# Mutating an antibody Fv against an HxlR family regulator

A phenylalanine near the end of a helix is the landmark of this site on a bacterial HxlR family transcriptional regulator. Nonpolar side chains sit beside it, with charged ones around the edges.

Target: MSTHEKSGCPINLSLELVGDRWTLLIIRDLVFAGKRHFREFLQSDEGISSRTLAERLQTLQDEGILTRSDDPTHGLKTVYRLTEAGIDLLPVLATLGAWGSKHRKADDKLARIAEELTAGGEAALEQMKTALRAEHIV

Starting Fv: VH: QVQLVQSGAEVQKPGASVKVSCKASGYTDGLYSINWVRQATGQGLEWMGWMLPKAGLKGYAQKFQGRVTLTRNTSISTAYMELTSLRSEDTAVYYCATRPWYILALGRGFDYWGQGTLVTVSS VL: DIQLTQSPSSLSASVGDSVTITCRASQGISFFLAWYQQRPGKVPEVLIYAADDLQSGVPSRFSGSGSGTDFTLTISSLQPEDVATYYCQKTGQYTSTFGQGTRLEIK

Backbone model:
């Protein structure tokens, strides 16, 4: 009988949650694009399928990154919100975007937005987290 | 649809203060900023400051720092702009205007405007 | 604060003409610039955002270009309803400012 223990490395532990193709893009849409509804996430340029999106949203809920509120009159009115743990991914996304802007072939305007996001330092990011808490933490 | 409805015209004397209200309706969700812009008759647009009503975050144009105060009452979805120590050159139409406040909206202008509030400062 | 300077301050042109209005920022503002039309007696309306993106519902004869410090609004095939004052605006997360405006008339 063999047992396999996962690496306790914080980077590995993070990748086990956000290391797929779609999860950080969903968080990006919540944080940077103001998306809150399933149909809005489906409209992202990267073209996530509805099945994959549903699976990722469920995982994010199960892991305490998102909450959902259902409109009992219409399923398309489901609202997804970030938790504190989800909002803490903002600096991760900012740094990842800055890296991508420097080392990948990025859209010019999106690259400059990514640069602007990091230019104000920790104070600017904390102000943005304060705004996100006001919107997302009910 | 988003609508911004402002309080009515004001006449004030020099040295007084004025407080203009802006009631927002039609927002379903999301983060937005309320911005204040004034325009004297026959003159250009002059930005005064911004506020995120939900979070209570705000900032002012340097020209108005110390004379303008932005506040809100979130229970009635209303933002306020107060301008103190009025002078005759403060005679203008005062607008509130909004845009979405998230990172991908940094290039956006103000999509919705209130109808404007005429403030006249005269003796 | 960043200053925006528009040129010209006013212009007169004929229906069908192509006109160009420029906006120069006192320091670099990347693409964080919007253009507005204000018709007489009306509130301002966005024409162009992010320097060159057309606002929904705005005719394609309006176009924007530029980045950094030098920006241009072009109106091709001028129409009678284009009589207005045009403003550029520095956008962004925090502070904003407007250019002084350009008054367009039809001769």
């Amino acid at each position: 009988m063999s047992t396999h223990e996962k690496s306790g490395c914080p980077i590995n532990l993070s990748l086990e949650l956000v290391g797929d193709r779609w999860t950080l893009l969903i968080i990006r849409d919540l944080v940077f694009a103001g998306k809150r509804h399933f149909r809005e996430f489906l409209q992202s340029d990267e073209g996530i399928s509805s099945r994959t999106l549903a699976e990722r949203l469920q995982t994010l809920q199960d892991e305490g990154i998102l909450t959902r509120s259902d409109d009992p009159t219409h399923g398309l009115k489901t609202v997804y919100r970030l938790t504190e743990a989800g909002i803490d991914l903002l600096p991760v996304l900012a740094t990842l975007g800055a890296w991508g802007s420097k080392h990948r072939k990025a859209d010019d305007k999106l690259a400059r937005i990514a640069e602007e996001l990091t230019a104000g330092g920790e104070a600017a990011l904390e102000q943005m987290k304060t705004a996100l808490r006001a919107e997302h933490i009910v | 649809q988003v609508q911004l409805v402002q309080s009515g015209a004001e006449v004030q004397k020099p040295g007084a203060s004025v407080k203009v209200s802006c009631k927002a309706s039609g927002y379903t969700d999301g983060l937005y900023s309320i911005n204040w812009v004034r325009q004297a008759t026959g003159q250009g647009l002059e930005w005064m400051g911004w506020m995120l009503p939900k979070a209570g975050l705000k900032g002012y144009a340097q020209k108005f720092q110390g004379r303008v105060t932005l506040t809100r009452n979130t229970s009635i979805s209303t933002a306020y702009m107060e301008l103190t120590s009025l002078r005759s050159e403060d005679t203008a139409v005062y607008y509130c205007a909004t845009r979405p406040w998230y990172i991908l909206a940094l290039g956006r202008g103000f999509d919705y405007w209130g109808q404007g509030t005429l403030v006249t400062v005269s003796s | 604060d960043i200053q925006l300077t528009q040129s010209p301050s006013s212009l007169s042109a004929s229906v069908g003409d192509s006109v160009t209005i420029t906006c120069r920022a006192s320091q670099g503002i990347s693409f964080f610039l919007a253009w507005y039309q204000q018709r007489p007696g009306k509130v301002p309306e966005v024409l162009i955002y992010a320097a060159d993106d057309l606002q929904s519902g705005v005719p394609s004869r309006f176009s924007g270009s530029g980045s950094g410090t030098d920006f241009t609004l072009t109106i091709s095939s001028l129409q009678p309803e284009d009589v207005a004052t045009y403003y550029c605006q520095k956008t962004g997360q925090y502070t904003s400012t407007f250019g002084q405006g350009t008054r367009l008339e039809i001769k």

Every structure and change in binding below was computed from a predicted complex, not measured. Numbering is sequential along each chain; binder residues carry VH or VL, and unlabelled residues are the target's.

At the start, CDR-H3 covered Phe32 and CDR-L2 faced Lys109. Each mutant was built on, and compared with, the best design so far: the reference.

## 1. VH Asp29Val

VH Asp29, in CDR-H1, hydrogen-bonded to His37. Computed binding held level, so the reference stayed. The valine rested against Arg36 and Val79, perhaps trading the polar contact for packing of similar value.

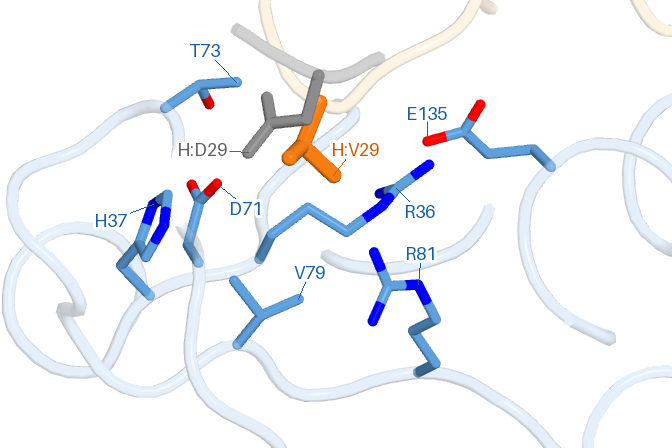
VH Asp29Val near Arg36, His37 and Val79, with the old side chain gray, the new one orange and target residues blue. Each close-up shows one of several predicted models, with close polar atoms joined by dashes; the text counts only contacts that most of the models share.

## 2. VH Thr28Pro/VH Asp29Ser/VL Gln93Leu

VH Thr28 had no regular partner, VH Asp29 bonded to His37, and VL Gln93 in CDR-L3 grazed Met128. Computed binding went up, making this the reference.

Neither new VH residue engaged the target consistently, and VL Leu93 still only grazed Met128. Elsewhere, VH Tyr102 gained a hydrogen bond to Glu135, VH Leu31 reached Glu135, and VH Leu52 met Ala131. The benefit may have been indirect, and no single mutation can be credited.

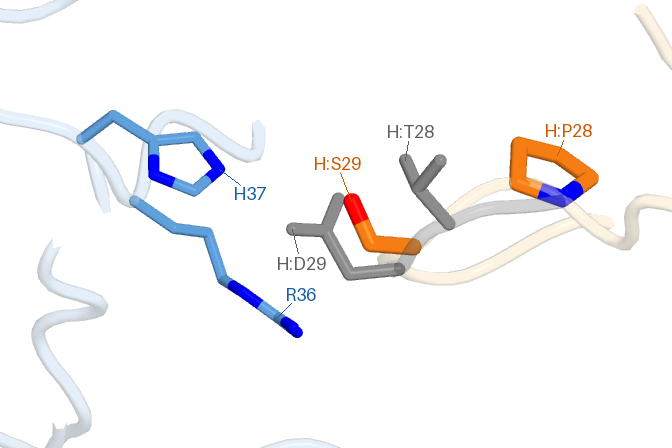
VH Asp29Ser and VH Thr28Pro near Arg36 and His37.

## 3. VH Leu31Lys

VH Leu31, in CDR-H1, lay against Ala131 and Glu135. Lysine sent computed binding sharply down. It hydrogen-bonded to the Gly34 backbone instead, and VH Tyr102 lost Glu135. The small nonpolar surface of Ala131 probably suits leucine better than a charged side chain.

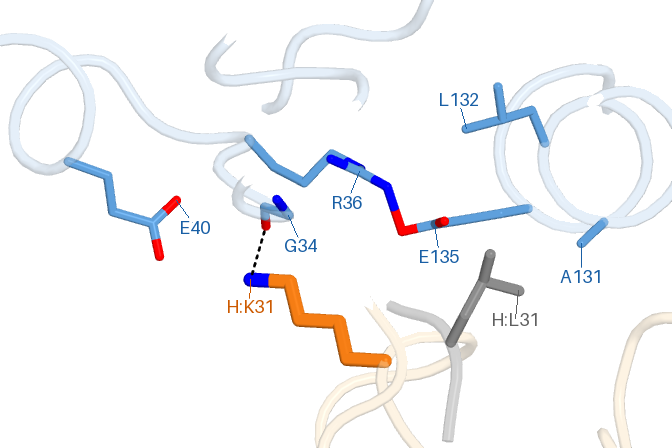
VH Leu31Lys with Gly34, Ala131 and Glu135.

## 4. VL Tyr94Phe

In CDR-L3, VL Tyr94 brushed Ala124, Gln127 and Met128. Computed binding went down. The phenylalanine settled against Gln127, while VH Tyr102 lost Glu135 and VH Leu52 lost Ala131. Removing the hydroxyl may have shifted the Fv, but the local contacts do not explain the drop.

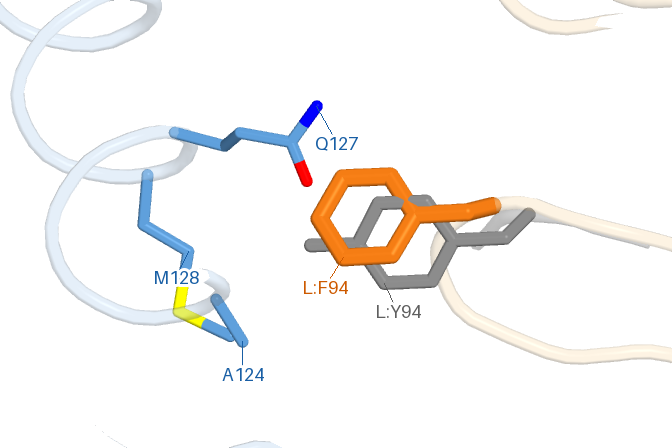
VL Tyr94Phe beside Ala124, Gln127 and Met128.

## 5. VL Asp52Phe

VL Asp52, in CDR-L2, formed a salt bridge with Lys109. Computed binding fell steeply. The ring touched Lys109 but could not pair with its charge, which likely explains much of the loss. Hydrogen bonds from the VL Ala50 backbone to Lys109 and from VH Tyr102 to Glu135 also disappeared.

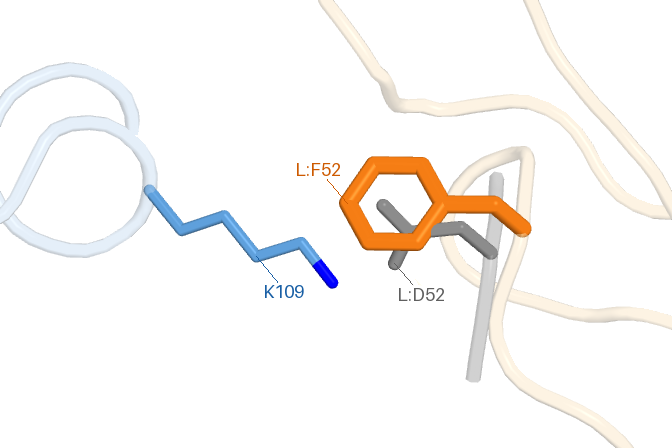
VL Asp52Phe next to Lys109.

## 6. VH Leu106Lys/VL Ser30Asp/VL Asp52Trp

VH Leu106 in CDR-H3 contacted Ile113 and Glu116, VL Ser30 in CDR-L1 touched Arg112, and VL Asp52 paired with Lys109. Computed binding went far down.

VH Lys106 formed a salt bridge with Glu116 and VL Asp30 with Arg112, while VL Trp52 merely leaned on Lys109. Given mutant 5, losing VL Asp52 is a plausible cause, though the other mutations may have contributed.

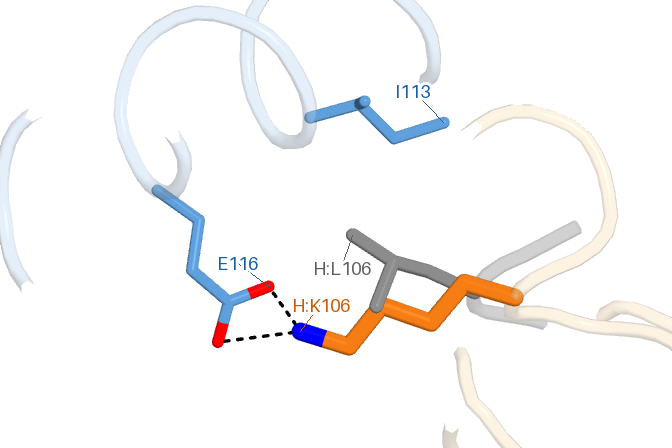
VH Leu106Lys with Ile113 and Glu116.

## 7. VH Lys54Ile

VH Lys54, in CDR-H2, skimmed Ala134. Computed binding was essentially unchanged, and the mutation was not kept. Isoleucine sat more firmly on Ala134, apparently too peripheral a contact to matter.

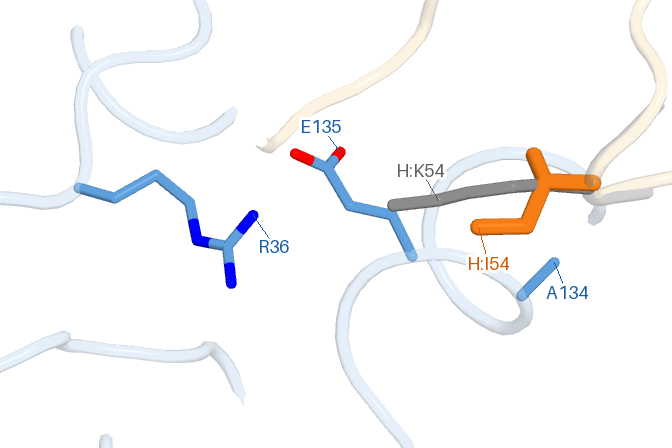
VH Lys54Ile near Ala134 and Glu135.

## 8. VL Ser30Lys/VL Phe31Asp/VL Phe32Arg

In CDR-L1, VL Ser30 touched Arg112; VL Phe31 covered Lys109, Arg112 and Ile113; and VL Phe32 met Ile113 and Glu116. A large drop in computed binding followed.

VL Lys30 and VL Arg32 formed salt bridges with Glu116, and VL Asp31 with Arg112. Exposed ion pairs compete with water and probably could not replace the aromatic packing, although no mutation was tested alone.

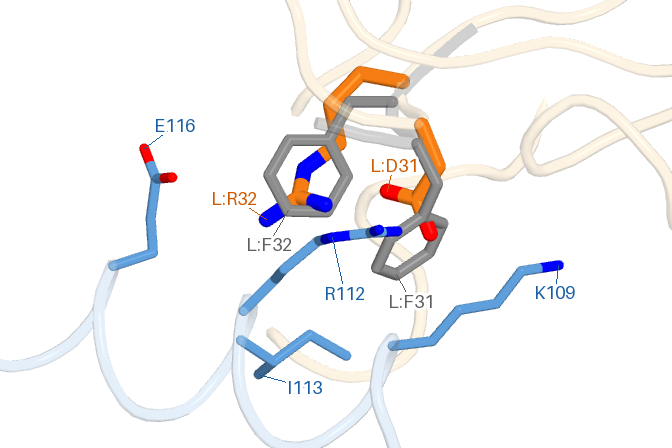
VL Phe31Asp and VL Phe32Arg with Lys109, Arg112, Ile113 and Glu116.

## 9. VH Ser29Thr/VH Ala55Trp/VH Leu106Asp

VH Ser29 lacked a consistent contact, VH Ala55 in CDR-H2 sat against Thr130 and Ala131, and VH Leu106 met Ile113 and Glu116. Computed binding plunged.

The complex could not be modelled reliably, leaving the new contacts unknown. Tryptophan might have crowded the target helix, or aspartate might have repelled Glu116.

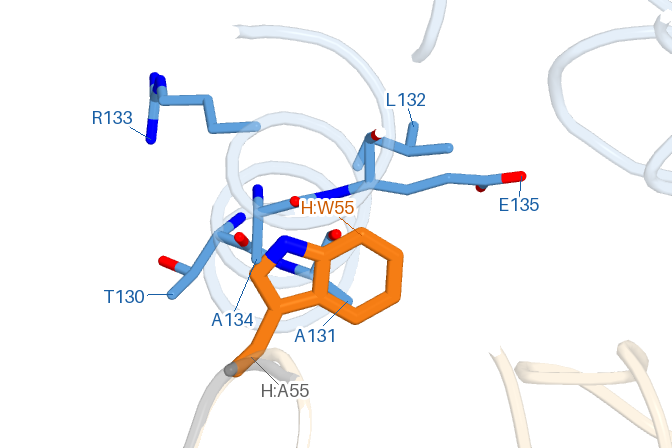
VH Ala55Trp, overlaid on the reference's pose, near Thr130 and Ala131.

## 10. VH Leu104Phe

VH Leu104, in CDR-H3, contacted Phe32, Ala33 and Ile113, and its backbone hydrogen-bonded to that of Phe32. Phenylalanine brought computed binding up, and this mutant became the reference.

The backbone bond and the contacts with Phe32 and Ala33 survived, while Arg28 replaced Ile113 as a partner. The broad, flat ring probably covered this patch more fully.

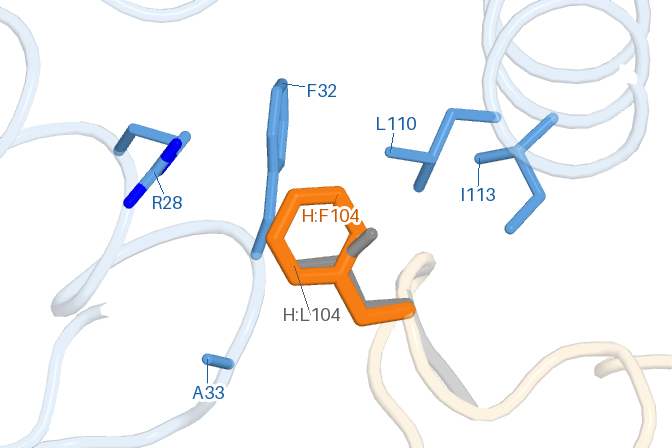
VH Leu104Phe among Arg28, Phe32, Ala33 and Ile113.

## 11. VH Leu57Thr/VH Ile103Trp/VL Phe31Glu

VH Leu57 in CDR-H2 brushed Gln127, Thr130 and Ala131. VH Ile103 in CDR-H3 lay on Phe32 and Leu117, and VL Phe31 covered Lys109, Arg112 and Ile113. Computed binding went down.

VH Thr57 made no lasting contact, VH Trp103 added Glu116 and Met128, and VL Glu31 paired with Arg112 but left Ile113. Losing the VL ring may have hurt, as in mutant 8, but the effects cannot be separated.

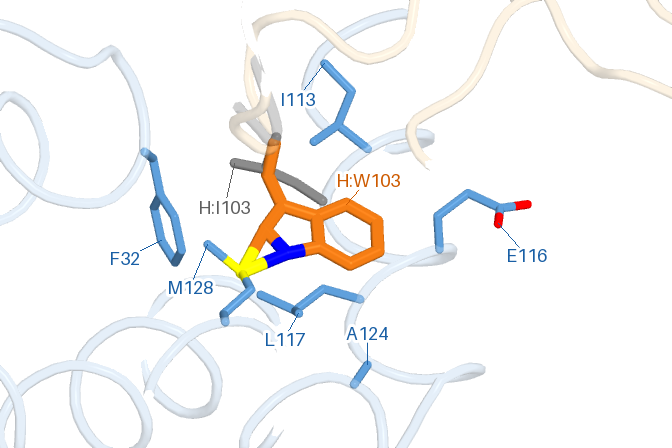
VH Ile103Trp with Phe32, Glu116, Leu117 and Met128.

## 12. VH Leu106Trp

VH Leu106 rested on Ile113 and Glu116. Computed binding stayed about the same, so leucine remained. Tryptophan extended to Leu117 and Met128, while VH Tyr102 lost the hydrogen bond to Arg36 that it made in the reference. There seemed to be room for bulk here, but no net reward.

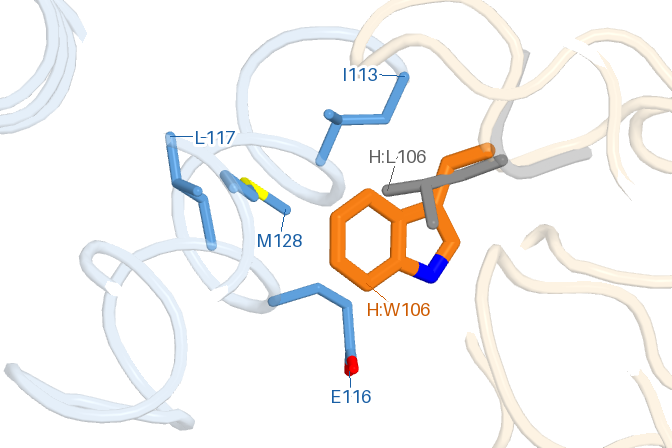
VH Leu106Trp with Ile113, Glu116, Leu117 and Met128.

## 13. VH Ile103Leu/VH Gly107Ile/VL Asp53Glu

VH Ile103 contacted Phe32 and Leu117, VH Gly107 in CDR-H3 had no stable partner, and VL Asp53 in CDR-L2 paired with Lys109. Computed binding hardly moved, and the reference stood.

VH Leu103 kept the old contacts and, like VH Ile107, reached Ile113. VL Glu53 retained the salt bridge. Preserving the nonpolar packing and the charge likely made the set tolerable.

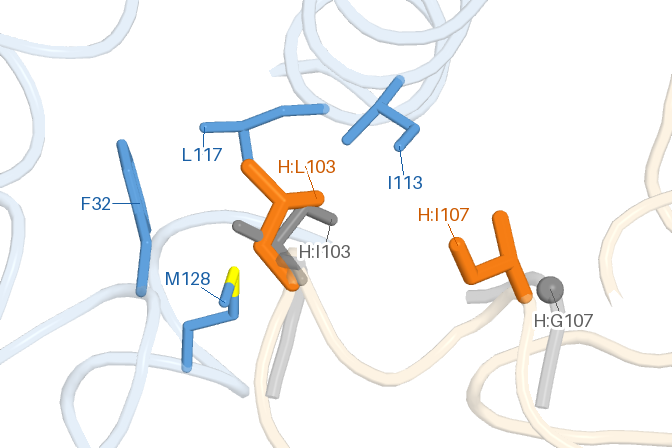
VH Ile103Leu and VH Gly107Ile near Phe32, Ile113 and Leu117.

## 14. VH Leu31Asn

VH Leu31 still lay against Ala131 and Glu135. With asparagine, computed binding went down. The amide hydrogen-bonded to Glu135 but gave up Ala131. As with lysine, a new polar bond apparently could not make up for leucine's packing.

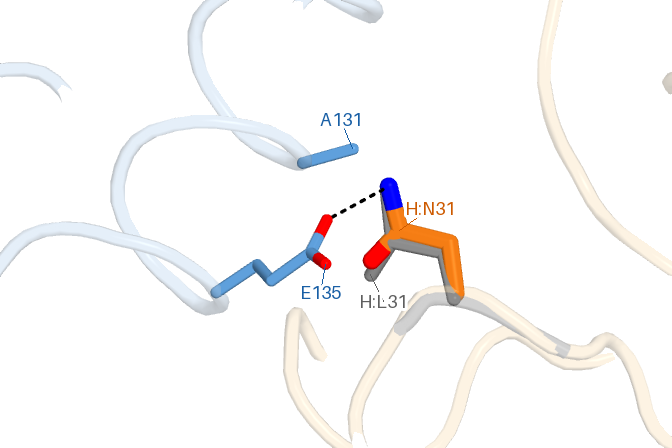
VH Leu31Asn beside Ala131 and Glu135.

## 15. VH Gly30Ser

VH Gly30, in CDR-H1, made only glancing contact with Glu135. Computed binding dropped. Serine touched no more than glycine had, yet VH Leu31 and VH Leu52 both left Ala131. Glycine may allow a loop shape that seats those leucines.

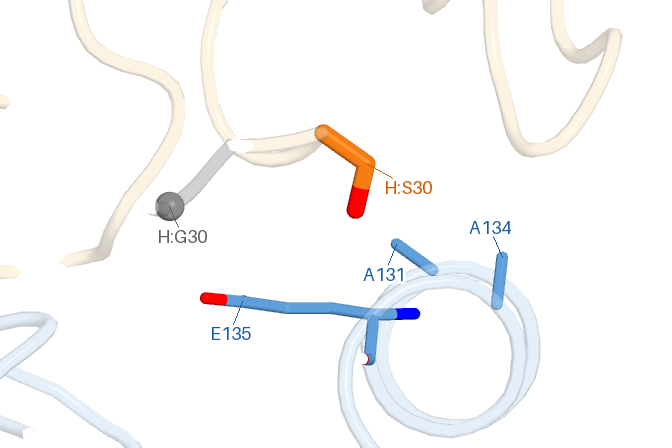
VH Gly30Ser near Ala131 and Glu135, with the old binder overlaid on the new pose.

## 16. VH Tyr102Phe

In CDR-H3, VH Tyr102 lay over Phe32, Ala33 and Gly34 and hydrogen-bonded to Arg36 and Glu135. Removing its hydroxyl took computed binding down.

The ring kept its packing, but the hydrogen bonds vanished. The one to Glu135 may matter more, since mutant 12 lost the Arg36 bond at no net cost.

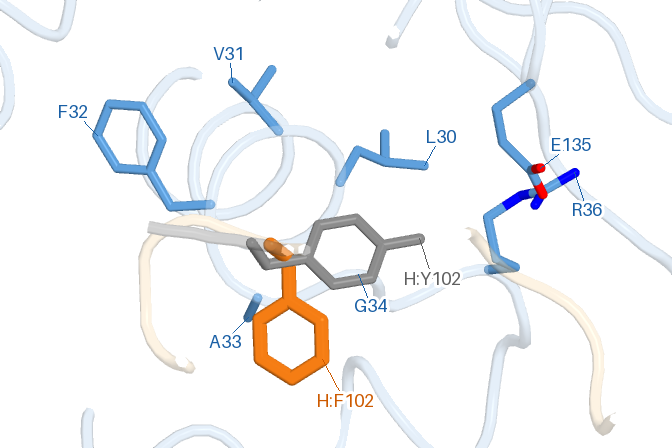
VH Tyr102Phe with Phe32, Ala33, Gly34, Arg36 and Glu135.

## 17. VH Gly30Ser/VH Leu31Ile/VH Tyr102Phe

VH Gly30 skimmed Glu135, VH Leu31 contacted Ala131 and Glu135, and VH Tyr102 covered Phe32 through Gly34 while bonding to Arg36 and Glu135. Computed binding went down.

VH Ser30 still skimmed Glu135, VH Ile31 held only Glu135, and VH Phe102 kept only Ala33 and Gly34. The serine and phenylalanine had each hurt alone, so the isoleucine's own effect is unclear.

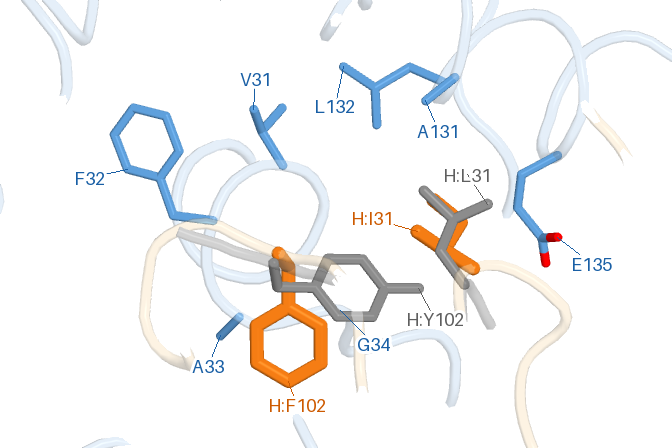
VH Tyr102Phe and VH Leu31Ile near Ala33, Gly34, Ala131 and Glu135.

## The final design and what this target wants

Mutant 10 was the best overall, carrying VH Thr28Pro/VH Asp29Ser/VH Leu104Phe/VL Gln93Leu. Its computed binding was far above the starting design's, and its interface was predicted with confidence.

Final Fv: VH: QVQLVQSGAEVQKPGASVKVSCKASGYPSGLYSINWVRQATGQGLEWMGWMLPKAGLKGYAQKFQGRVTLTRNTSISTAYMELTSLRSEDTAVYYCATRPWYIFALGRGFDYWGQGTLVTVSS VL: DIQLTQSPSSLSASVGDSVTITCRASQGISFFLAWYQQRPGKVPEVLIYAADDLQSGVPSRFSGSGSGTDFTLTISSLQPEDVATYYCQKTGLYTSTFGQGTRLEIK

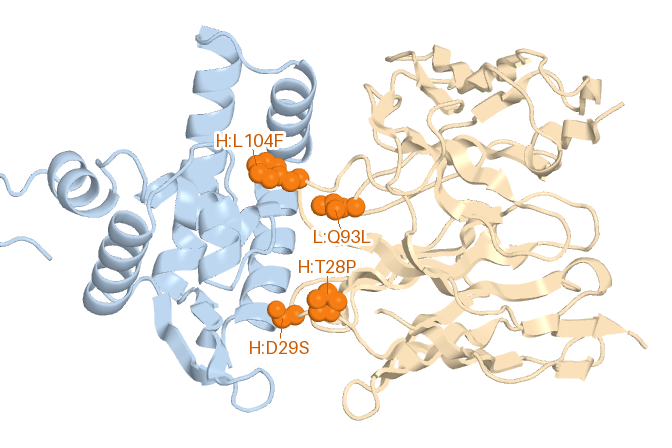
The final complex, with the target pale blue, the binder pale orange and side chains that differ from the start as orange spheres.

The predictions favor a largely nonpolar CDR-H3 around Phe32: phenylalanine at VH 104, isoleucine or leucine at VH 103, and leucine or tryptophan at VH 106. At VH 102 they favor tyrosine, whose hydroxyl reaches Arg36 and Glu135.

On one flank, they favor VH Leu31 against Ala131, with glycine at VH 30. On the other, they favor acidic side chains facing Lys109, especially VL Asp52, and probably aromatic rings at VL 31 and VL 32. VL Tyr94 also looks worth keeping, whereas VH 29 and VH 54 seem tolerant.

The main things to avoid are removing the charge at VL 52 and exchanging nonpolar packing for polar contacts. Mutants that made that exchange often gained salt bridges or hydrogen bonds, yet their computed binding still went down.